Researcher: How does a small protein grip a surface where oily side chains lie among charged loops and exposed backbone? That is the problem on this AbiEi family antitoxin domain protein from Lacticaseibacillus, associated with type IV toxin-antitoxin systems.

The target sequence is: MKRVREGRAMQPIDSIFNRGLFTTQMAYEAGLSKRDLKAALTDGLITKMTRGVYARAGMPYDIYAMIALIYPNGIFAKMSALALYDMTDELPKHIDMAFPNGYSNKNLVSHQIKPFRQQPDRLMLGLTEVTTTSGATVTVYSPTRTLLDIWDDPQIDTAVRLEALKEYMSRFRSSQSDRELMHFKNKLYANSTIDYALEVLV

The starting minibinder, 74 residues long, is: MSEEEEVEQILRALVEIMEDVGAEGYFELFYDVKEKIPWARPVSSSKGGEEELERDPQNPNVYVLRVRIRRRRR

Structure prediction before any mutation:
């Protein structure tokens, strides 16, 4: 794309505003000053979503991008992870996120976020990233960790678990994921029946 | 429950999240039934319109809800 420059290299500001959402830190890293942010707010170019999170006027953003910026310590889990991987036909009814034990309930201001609290040695197993449809990178549990988490959750319908397992088998299963499954199962869900379910659906 | 009713529940839940975290202003909320991901877009104003769920006339898979979000901090 050709552009008219003011004697400096193009600022990365356009790429930030093209996302629809950004943090104060992202703005500073892109070369915006605190004064620039105040001017953009005054001019109606951006709006404040919450402390430290801004939205660009007229630019769409998806819910997962929004939640990830508002709750940066959270990890998308269970039904939300299934949705991010397109492993379920179920429509989302809330946002499932894992948080450390001791993460304050005051920080979870919305009841639409259903927390899944974990001790540190359990919390960090199976972290990965996905790019959402709006181009944001979010932290989510791997398909293998997600499958294990939902398999032991009695509130998740059997039909949902079986469809997720089927999707896992066809789209995500590999020798690496089999090693990951064994490791996570032994650490998190030693008595899980997922091993048996994997053999039956072969 | 109908698809339209489920989509409205999803978009109303998004409104609740946005209210809870302190968002204010006018927004268009979207849901594409094939992507299964709610979207939001801030807009400059929506004057006099009823907050009703509509289909996007250019994309039958997409529902739109126009809302004004006021802060509930009190």
């Amino acid at each position: 794309m050709k552009r008219v420059r003011e004697g400096r290299a193009m600022q990365p500001i356009d790429s930030i505003f093209n996302r629809g959402l950004f943090t104060t830190q992202m703005a500073y890293e892109a070369g915006l000053s605190k004064r620039d942010l105040k001017a953009a707010l005054t001019d109606g170019l951006i709006t404040k979503m919450t402390r430290g999170v801004y939205a660009r006027a007229g630019m769409p953003y998806d819910i997962y991008a929004m939640i990830a910026l508002i709750y940066p310590n959270g990890i998308f889990a269970k039904m939300s992870a299934l949705a991010l991987y397109d492993m379920t036909d179920e429509l989302p009814k809330h946002i499932d996120m894992a948080f450390p034990n001791g993460y304050s309930n005051k920080n979870l201001v919305s009841h639409q976020i259903k927390p899944f609290r974990q001790q540190p040695d359990r919390l960090m197993l199976g972290l990965t990233e996905v790019t959402t449809t709006s181009g944001a990178t979010v932290t989510v549990y791997s398909p293998t960790r997600t499958l294990l988490d939902i398999w032991d959750d009695p509130q998740i319908d059997t039909a949902v678990r079986l469809e997720a397992l089927k999707e896992y088998m066809s789209r995500f299963r590999s020798s690496q994921s089999d090693r990951e499954l064994m490791h996570f199962k032994n650490k998190l869900y030693a008595n899980s029946t997922i091993d048996y379910a994997l053999e039956v659906l072969v | 429950m109908s698809e339209e009713e489920e989509v409205e529940q999803i978009l109303r839940a998004l409104v609740e999240i946005m209210e809870d975290v302190g968002a204010e202003g006018y927004f268009e909320l979207f849901y594409d039934v094939k992507e299964k991901i709610p979207w939001a877009r801030p807009v400059s104003s929506s004057k006099g319109g009823e907050e009703e769920l509509e289909r996007d006339p250019q994309n039958p898979n997409v529902y739109v809800l126009r809302v004004r979000i006021r802060r509930r901090r009190r």

Modeller: Its first helix lies along the target's hydrophobic residues, while a loop and its second strand follow the target's backbone. All structures and binding outcomes here are computed, not measured.

Researcher: Each round edits the binder and is compared with the baseline, the best design so far. How does Trp39→Val rank?

Modeller: About level in predicted binding. In the second strand, Trp39 spans the target's Pro60, Tyr61, Asp62, Thr133 and Ser134. Valine gives up Thr133 and Ser134, so the large ring seems dispensable. The baseline stays.

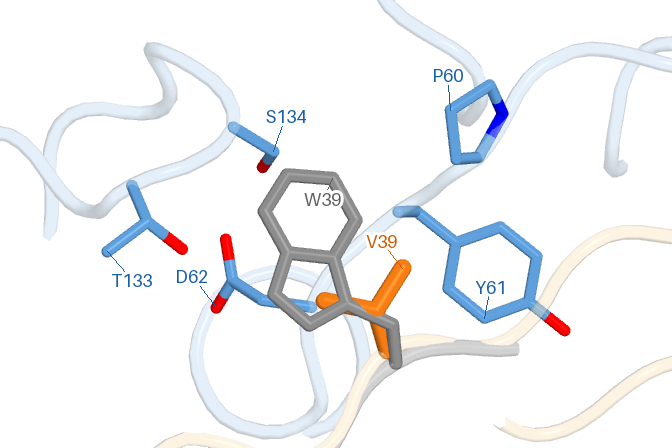
Trp39→Val beside Pro60, Tyr61, Asp62, Thr133 and Ser134, with the old side chain gray, the new one orange and target residues blue. The close-ups each come from a single predicted structure, whose polar contacts are dashed; the discussion ignores those that don't recur across predictions.

Researcher: Is Glu35→Leu likely to make the binder stickier?

Modeller: No, likely far less sticky, so it is dropped. Glu35, in the loop before that strand, only grazes the target's Thr133, yet with leucine the binder cannot be placed reliably. So faint a contact does not explain the loss.

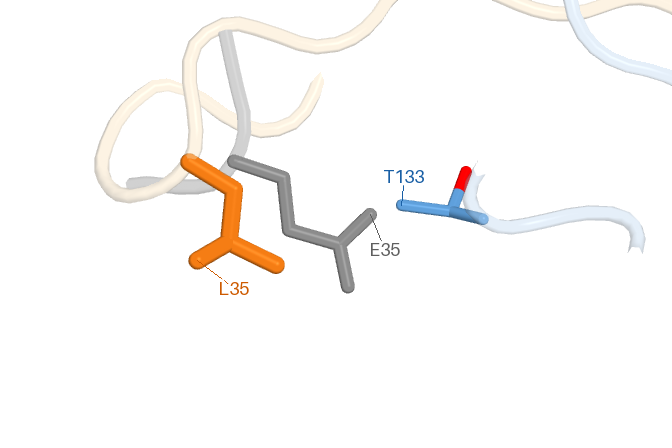
Glu35→Leu near Thr133, with the variant laid onto the earlier design's pose.

Researcher: Does Lys36→Tyr reduce the binder's hold?

Modeller: Yes, the predicted hold is greatly reduced. This loop lysine forms a salt bridge with the target's Asp89, and the tyrosine variant has no dependable docking. An uncharged ring probably cannot replace that pairing. We keep lysine.

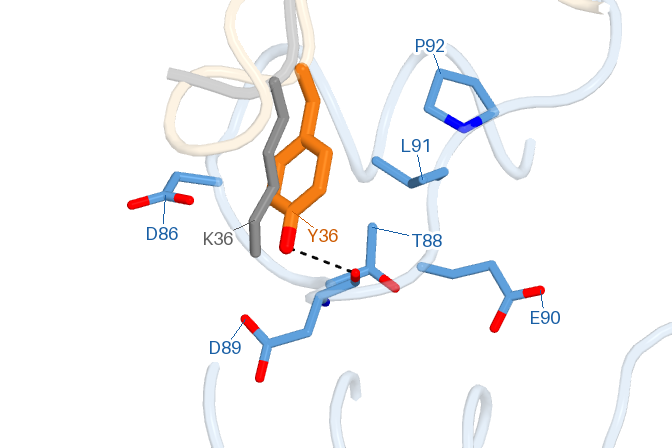
Lys36→Tyr beside the target's Asp86, Asp89 and Leu91.

Researcher: What does Glu35→His do to binding?

Modeller: It is predicted to weaken it. Histidine skims Thr133 as glutamate does, but the binder's Lys36 trades its salt bridge for plain contact with Asp89 and Leu91, and Trp39 loses the target's Pro60 and Thr133. Glu35 may help position its neighbours, and it stays.

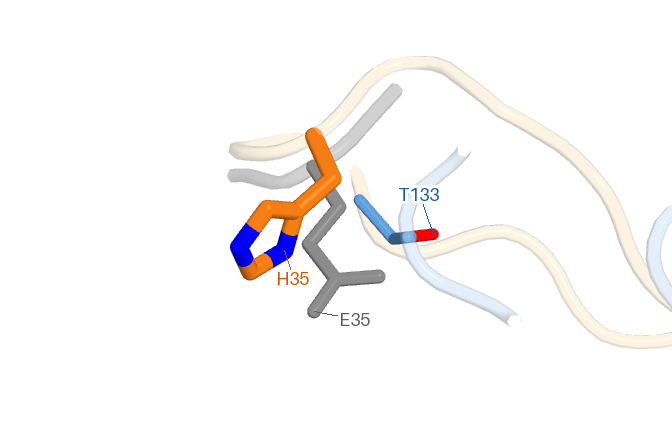
Glu35→His near the target's Thr133.

Researcher: Where does Glu35→Tyr stand against the baseline?

Modeller: Far below it in the predictions, and it is discarded. In place of the light touch on Thr133, there is no trustworthy arrangement of the complex. Leucine, histidine and tyrosine all remove a negative charge, which may be what this loop misses.

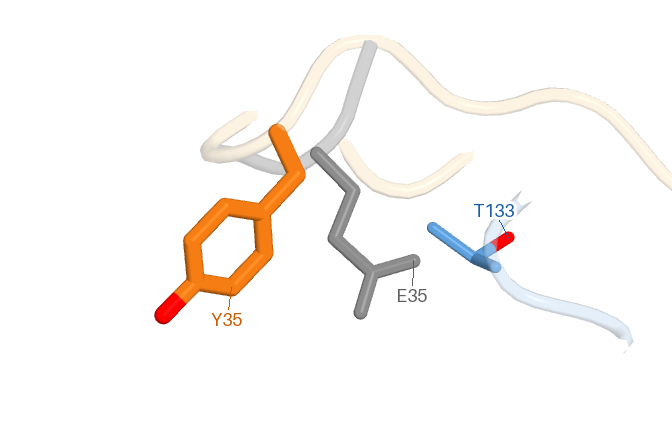
Glu35→Tyr near Thr133, with the variant superimposed on the earlier design's pose.

Researcher: Should Trp39→Leu make it stickier?

Modeller: No, likely unchanged. Of tryptophan's partners on the target, leucine retains only Tyr61 and Asp62. As with valine, covering those appears sufficient to match the baseline, which stands.

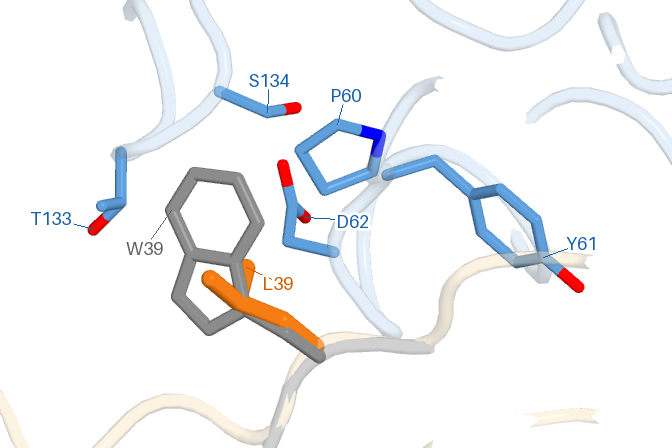
Trp39→Leu beside the target's Pro60, Tyr61, Asp62, Thr133 and Ser134.

Researcher: Does Trp39→Tyr loosen the hold?

Modeller: No, the predicted hold becomes firmer. Tyrosine also rests against Tyr61 and Asp62, but replaces tryptophan's broader packing with a hydrogen bond to the target's Thr133. Valine and leucine cannot offer that bond, so it plausibly explains the gain, which comes despite the binder's Ile17 and Pro42 losing the target's Ile67 and Thr47, respectively. This is the new baseline.

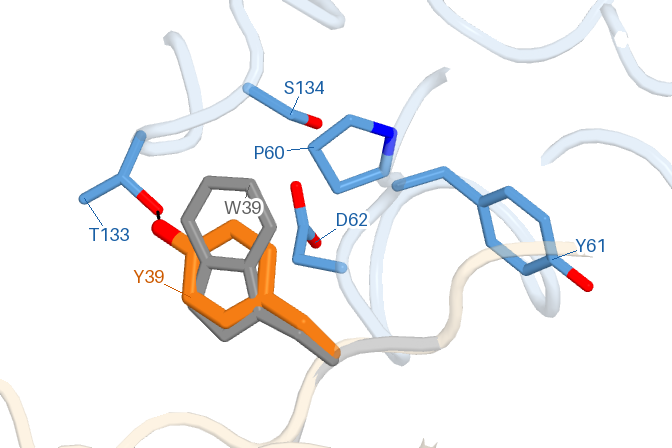
Trp39→Tyr beside the target's Pro60, Tyr61, Asp62, Thr133 and Ser134.

Researcher: What is the effect of Ala40→Thr?

Modeller: It sharply weakens modelled binding, so alanine stays. Both residues, in the second strand, lie against the target's Tyr61 and make a backbone hydrogen bond with it. The contacts leave the drop unexplained, though a hydroxyl may be poorly accommodated here.

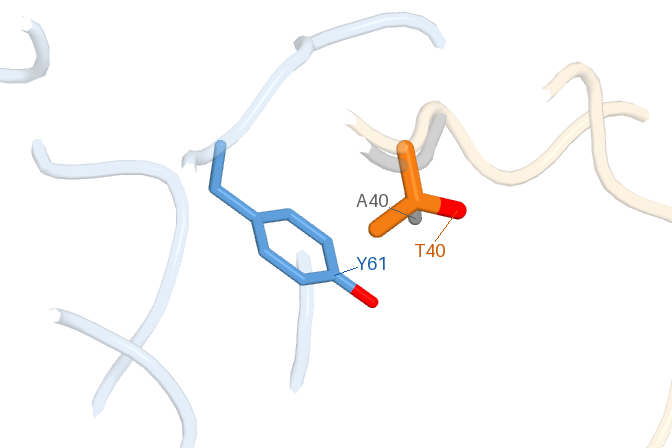
Ala40→Thr next to the target's Tyr61.

Researcher: How does Glu35→Leu rank with Tyr39 in place?

Modeller: Far below the baseline in predicted binding, and again it is dropped. The slight Thr133 contact goes, and the binder's Pro42 regains the target's Thr47. Neither accounts for the size of the loss, which suggests an indirect role for glutamate.

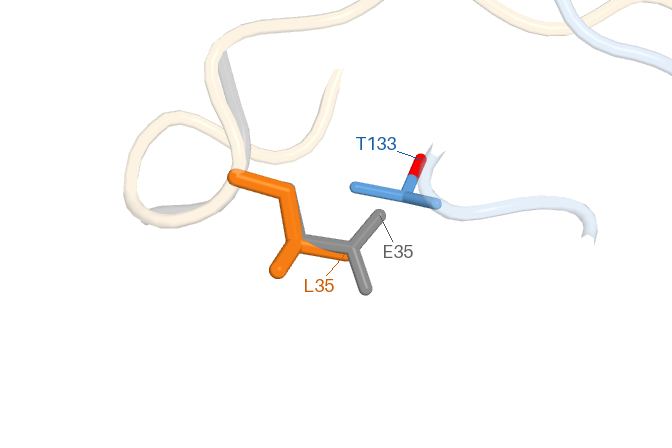
Glu35→Leu in the Tyr39 design, near the target's Thr133.

Researcher: Is Ile37→Val likely to add stickiness?

Modeller: Yes, likely stickier. Either loop residue sits against the target's Asp62 and Tyr64, but now the binder's Tyr39 adds a hydrogen bond to the Thr133 backbone and touches Ser134. Removing a methyl group may let the tyrosine settle better. Val37 joins the baseline.

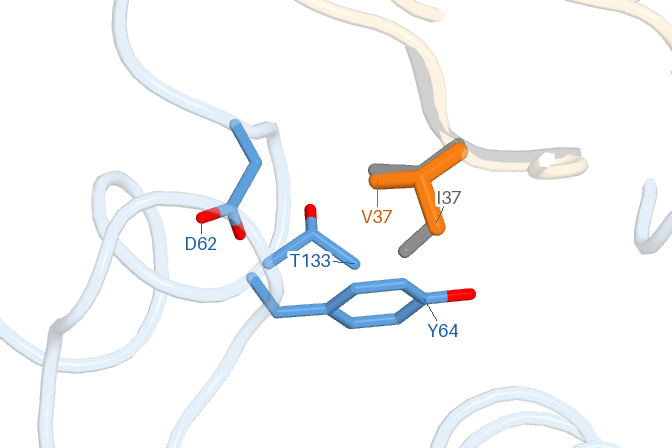
Ile37→Val with the target's Asp62, Tyr64 and Thr133.

Researcher: Does Ala40→Ile cost any grip?

Modeller: No, the predicted hold is essentially unaffected. Isoleucine keeps the backbone bond to Tyr61, while its side chain meets the target's Met49 and Met66 instead. The binder's Met18 loses Met66, so gains and losses may cancel. Since isoleucine is branched and larger, threonine's trouble looks more like polarity than bulk. Alanine remains.

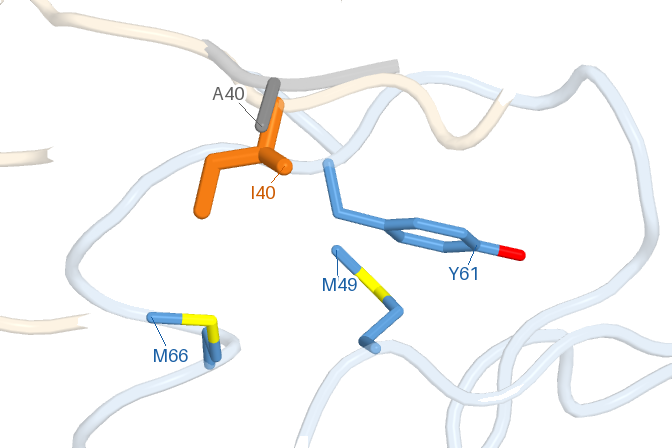
Ala40→Ile among the target's Met49, Tyr61 and Met66.

Researcher: What does Ala13→Met do?

Modeller: It strengthens predicted binding. From the first helix, alanine scarcely reaches the target's Lys93 and Gln112. Methionine nestles against both, along with Pro92 and His94, so its flexible, nonpolar chain seems to fill unused space. The binder's Ile10 also gains Pro92, and its Asp20 bonds to the target's His111 backbone. Met13 is carried forward.

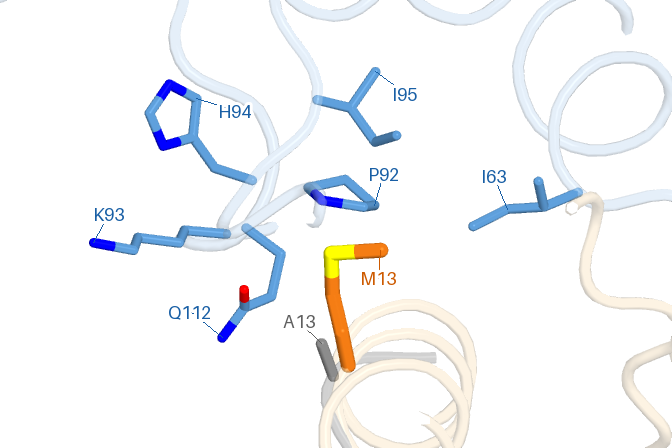
Ala13→Met among target residues including Pro92, Lys93, His94 and Gln112.

Researcher: How does Ala23→Pro compare with that baseline?

Modeller: It is predicted to fall far below, and is not kept. In the loop after the helix, Ala23 touches the target's Met49 and shares a backbone hydrogen bond with it. With proline, the binder docks differently, and this residue meets the target's Val200. Proline lacks an amide hydrogen and restricts the backbone, either of which could spoil the Met49 pairing.

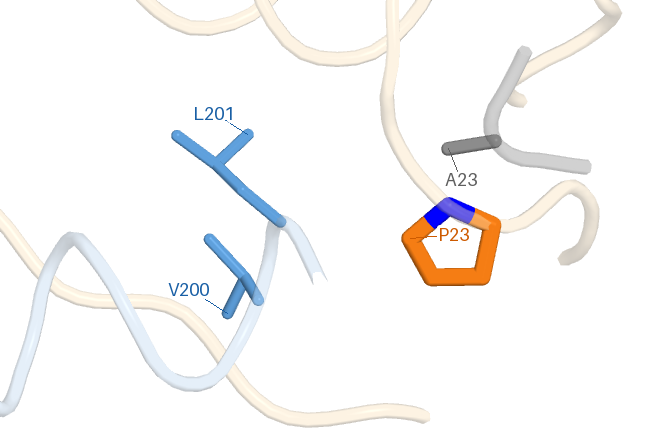
Ala23→Pro near the target's Val200 and Leu201, with the old binder laid onto the new pose.

Researcher: Would Lys47→Ser make it stickier?

Modeller: No, likely about the same. Neither residue at this loop position has a lasting contact with the target, which fits the neutral result. The baseline is unchanged.

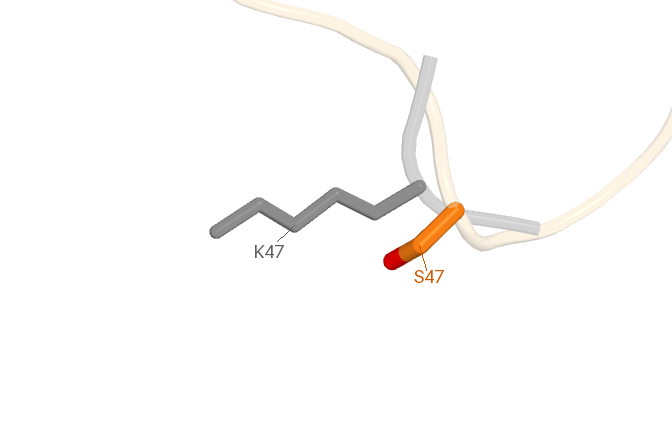
Lys47→Ser, with no target residue close enough to be drawn.

Researcher: Does Glu16→Tyr reduce the hold?

Modeller: No, the computed hold is much the same. On the helix, Glu16 hydrogen-bonds to the target's His111 and leans against Gln112. Tyrosine keeps only the latter contact, so the bond seems to contribute little, or the ring compensates. Glutamate stays.

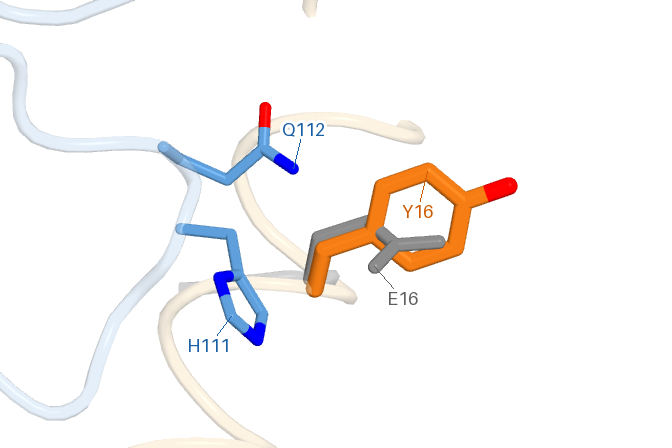
Glu16→Tyr beside the target's His111 and Gln112.

Researcher: Which design is best overall?

Modeller: The one combining Trp39→Tyr, Ile37→Val and Ala13→Met. Its predicted binding is far better than the starting design's, and its interface is modelled with confidence.

Its sequence is: MSEEEEVEQILRMLVEIMEDVGAEGYFELFYDVKEKVPYARPVSSSKGGEEELERDPQNPNVYVLRVRIRRRRR

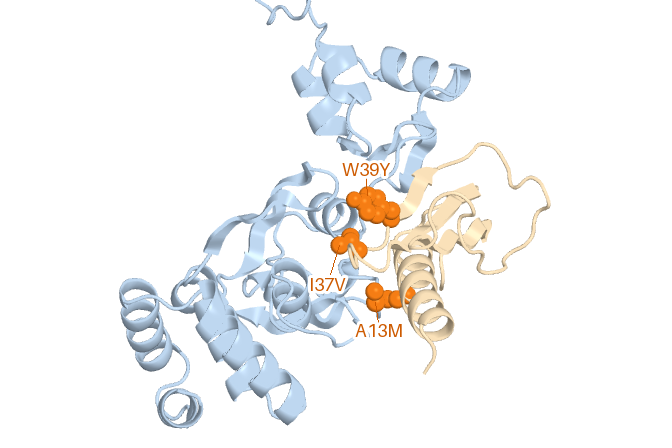
The final complex, with the target pale blue, the binder pale orange and side chains that differ from the start as orange spheres.

Researcher: So what does this target want from a binder?

Modeller: The predictions favor a helix with a nonpolar face: Ile10 against the target's Leu91 and Pro92, Met13 reaching its Pro92 to His94 loop, and Leu14, Ile17, Met18 and Val21 covering its Ile63, Met66, Ile67 and Ile70. The binder's Asp20 adds hydrogen bonds to the target's Ser110 and His111.

They also favor backbone pairing, from the binder's Ala23, Pro38, Ala40 and Pro42 to the target's Met49, Ile63, Tyr61 and Gly58, respectively. Around those bonds, the binder does best with glutamate at 35, a positive Lys36 facing the target's Asp86 and Asp89, a compact valine at 37, a hydrogen-bonding tyrosine at 39 and a nonpolar residue at 40.

Positions 16 and 47 appear tolerant, on one substitution each. The predictions argue against proline at 23, threonine at 40, and replacing the charges at 35 and 36, even though Glu35 has so little contact with the target.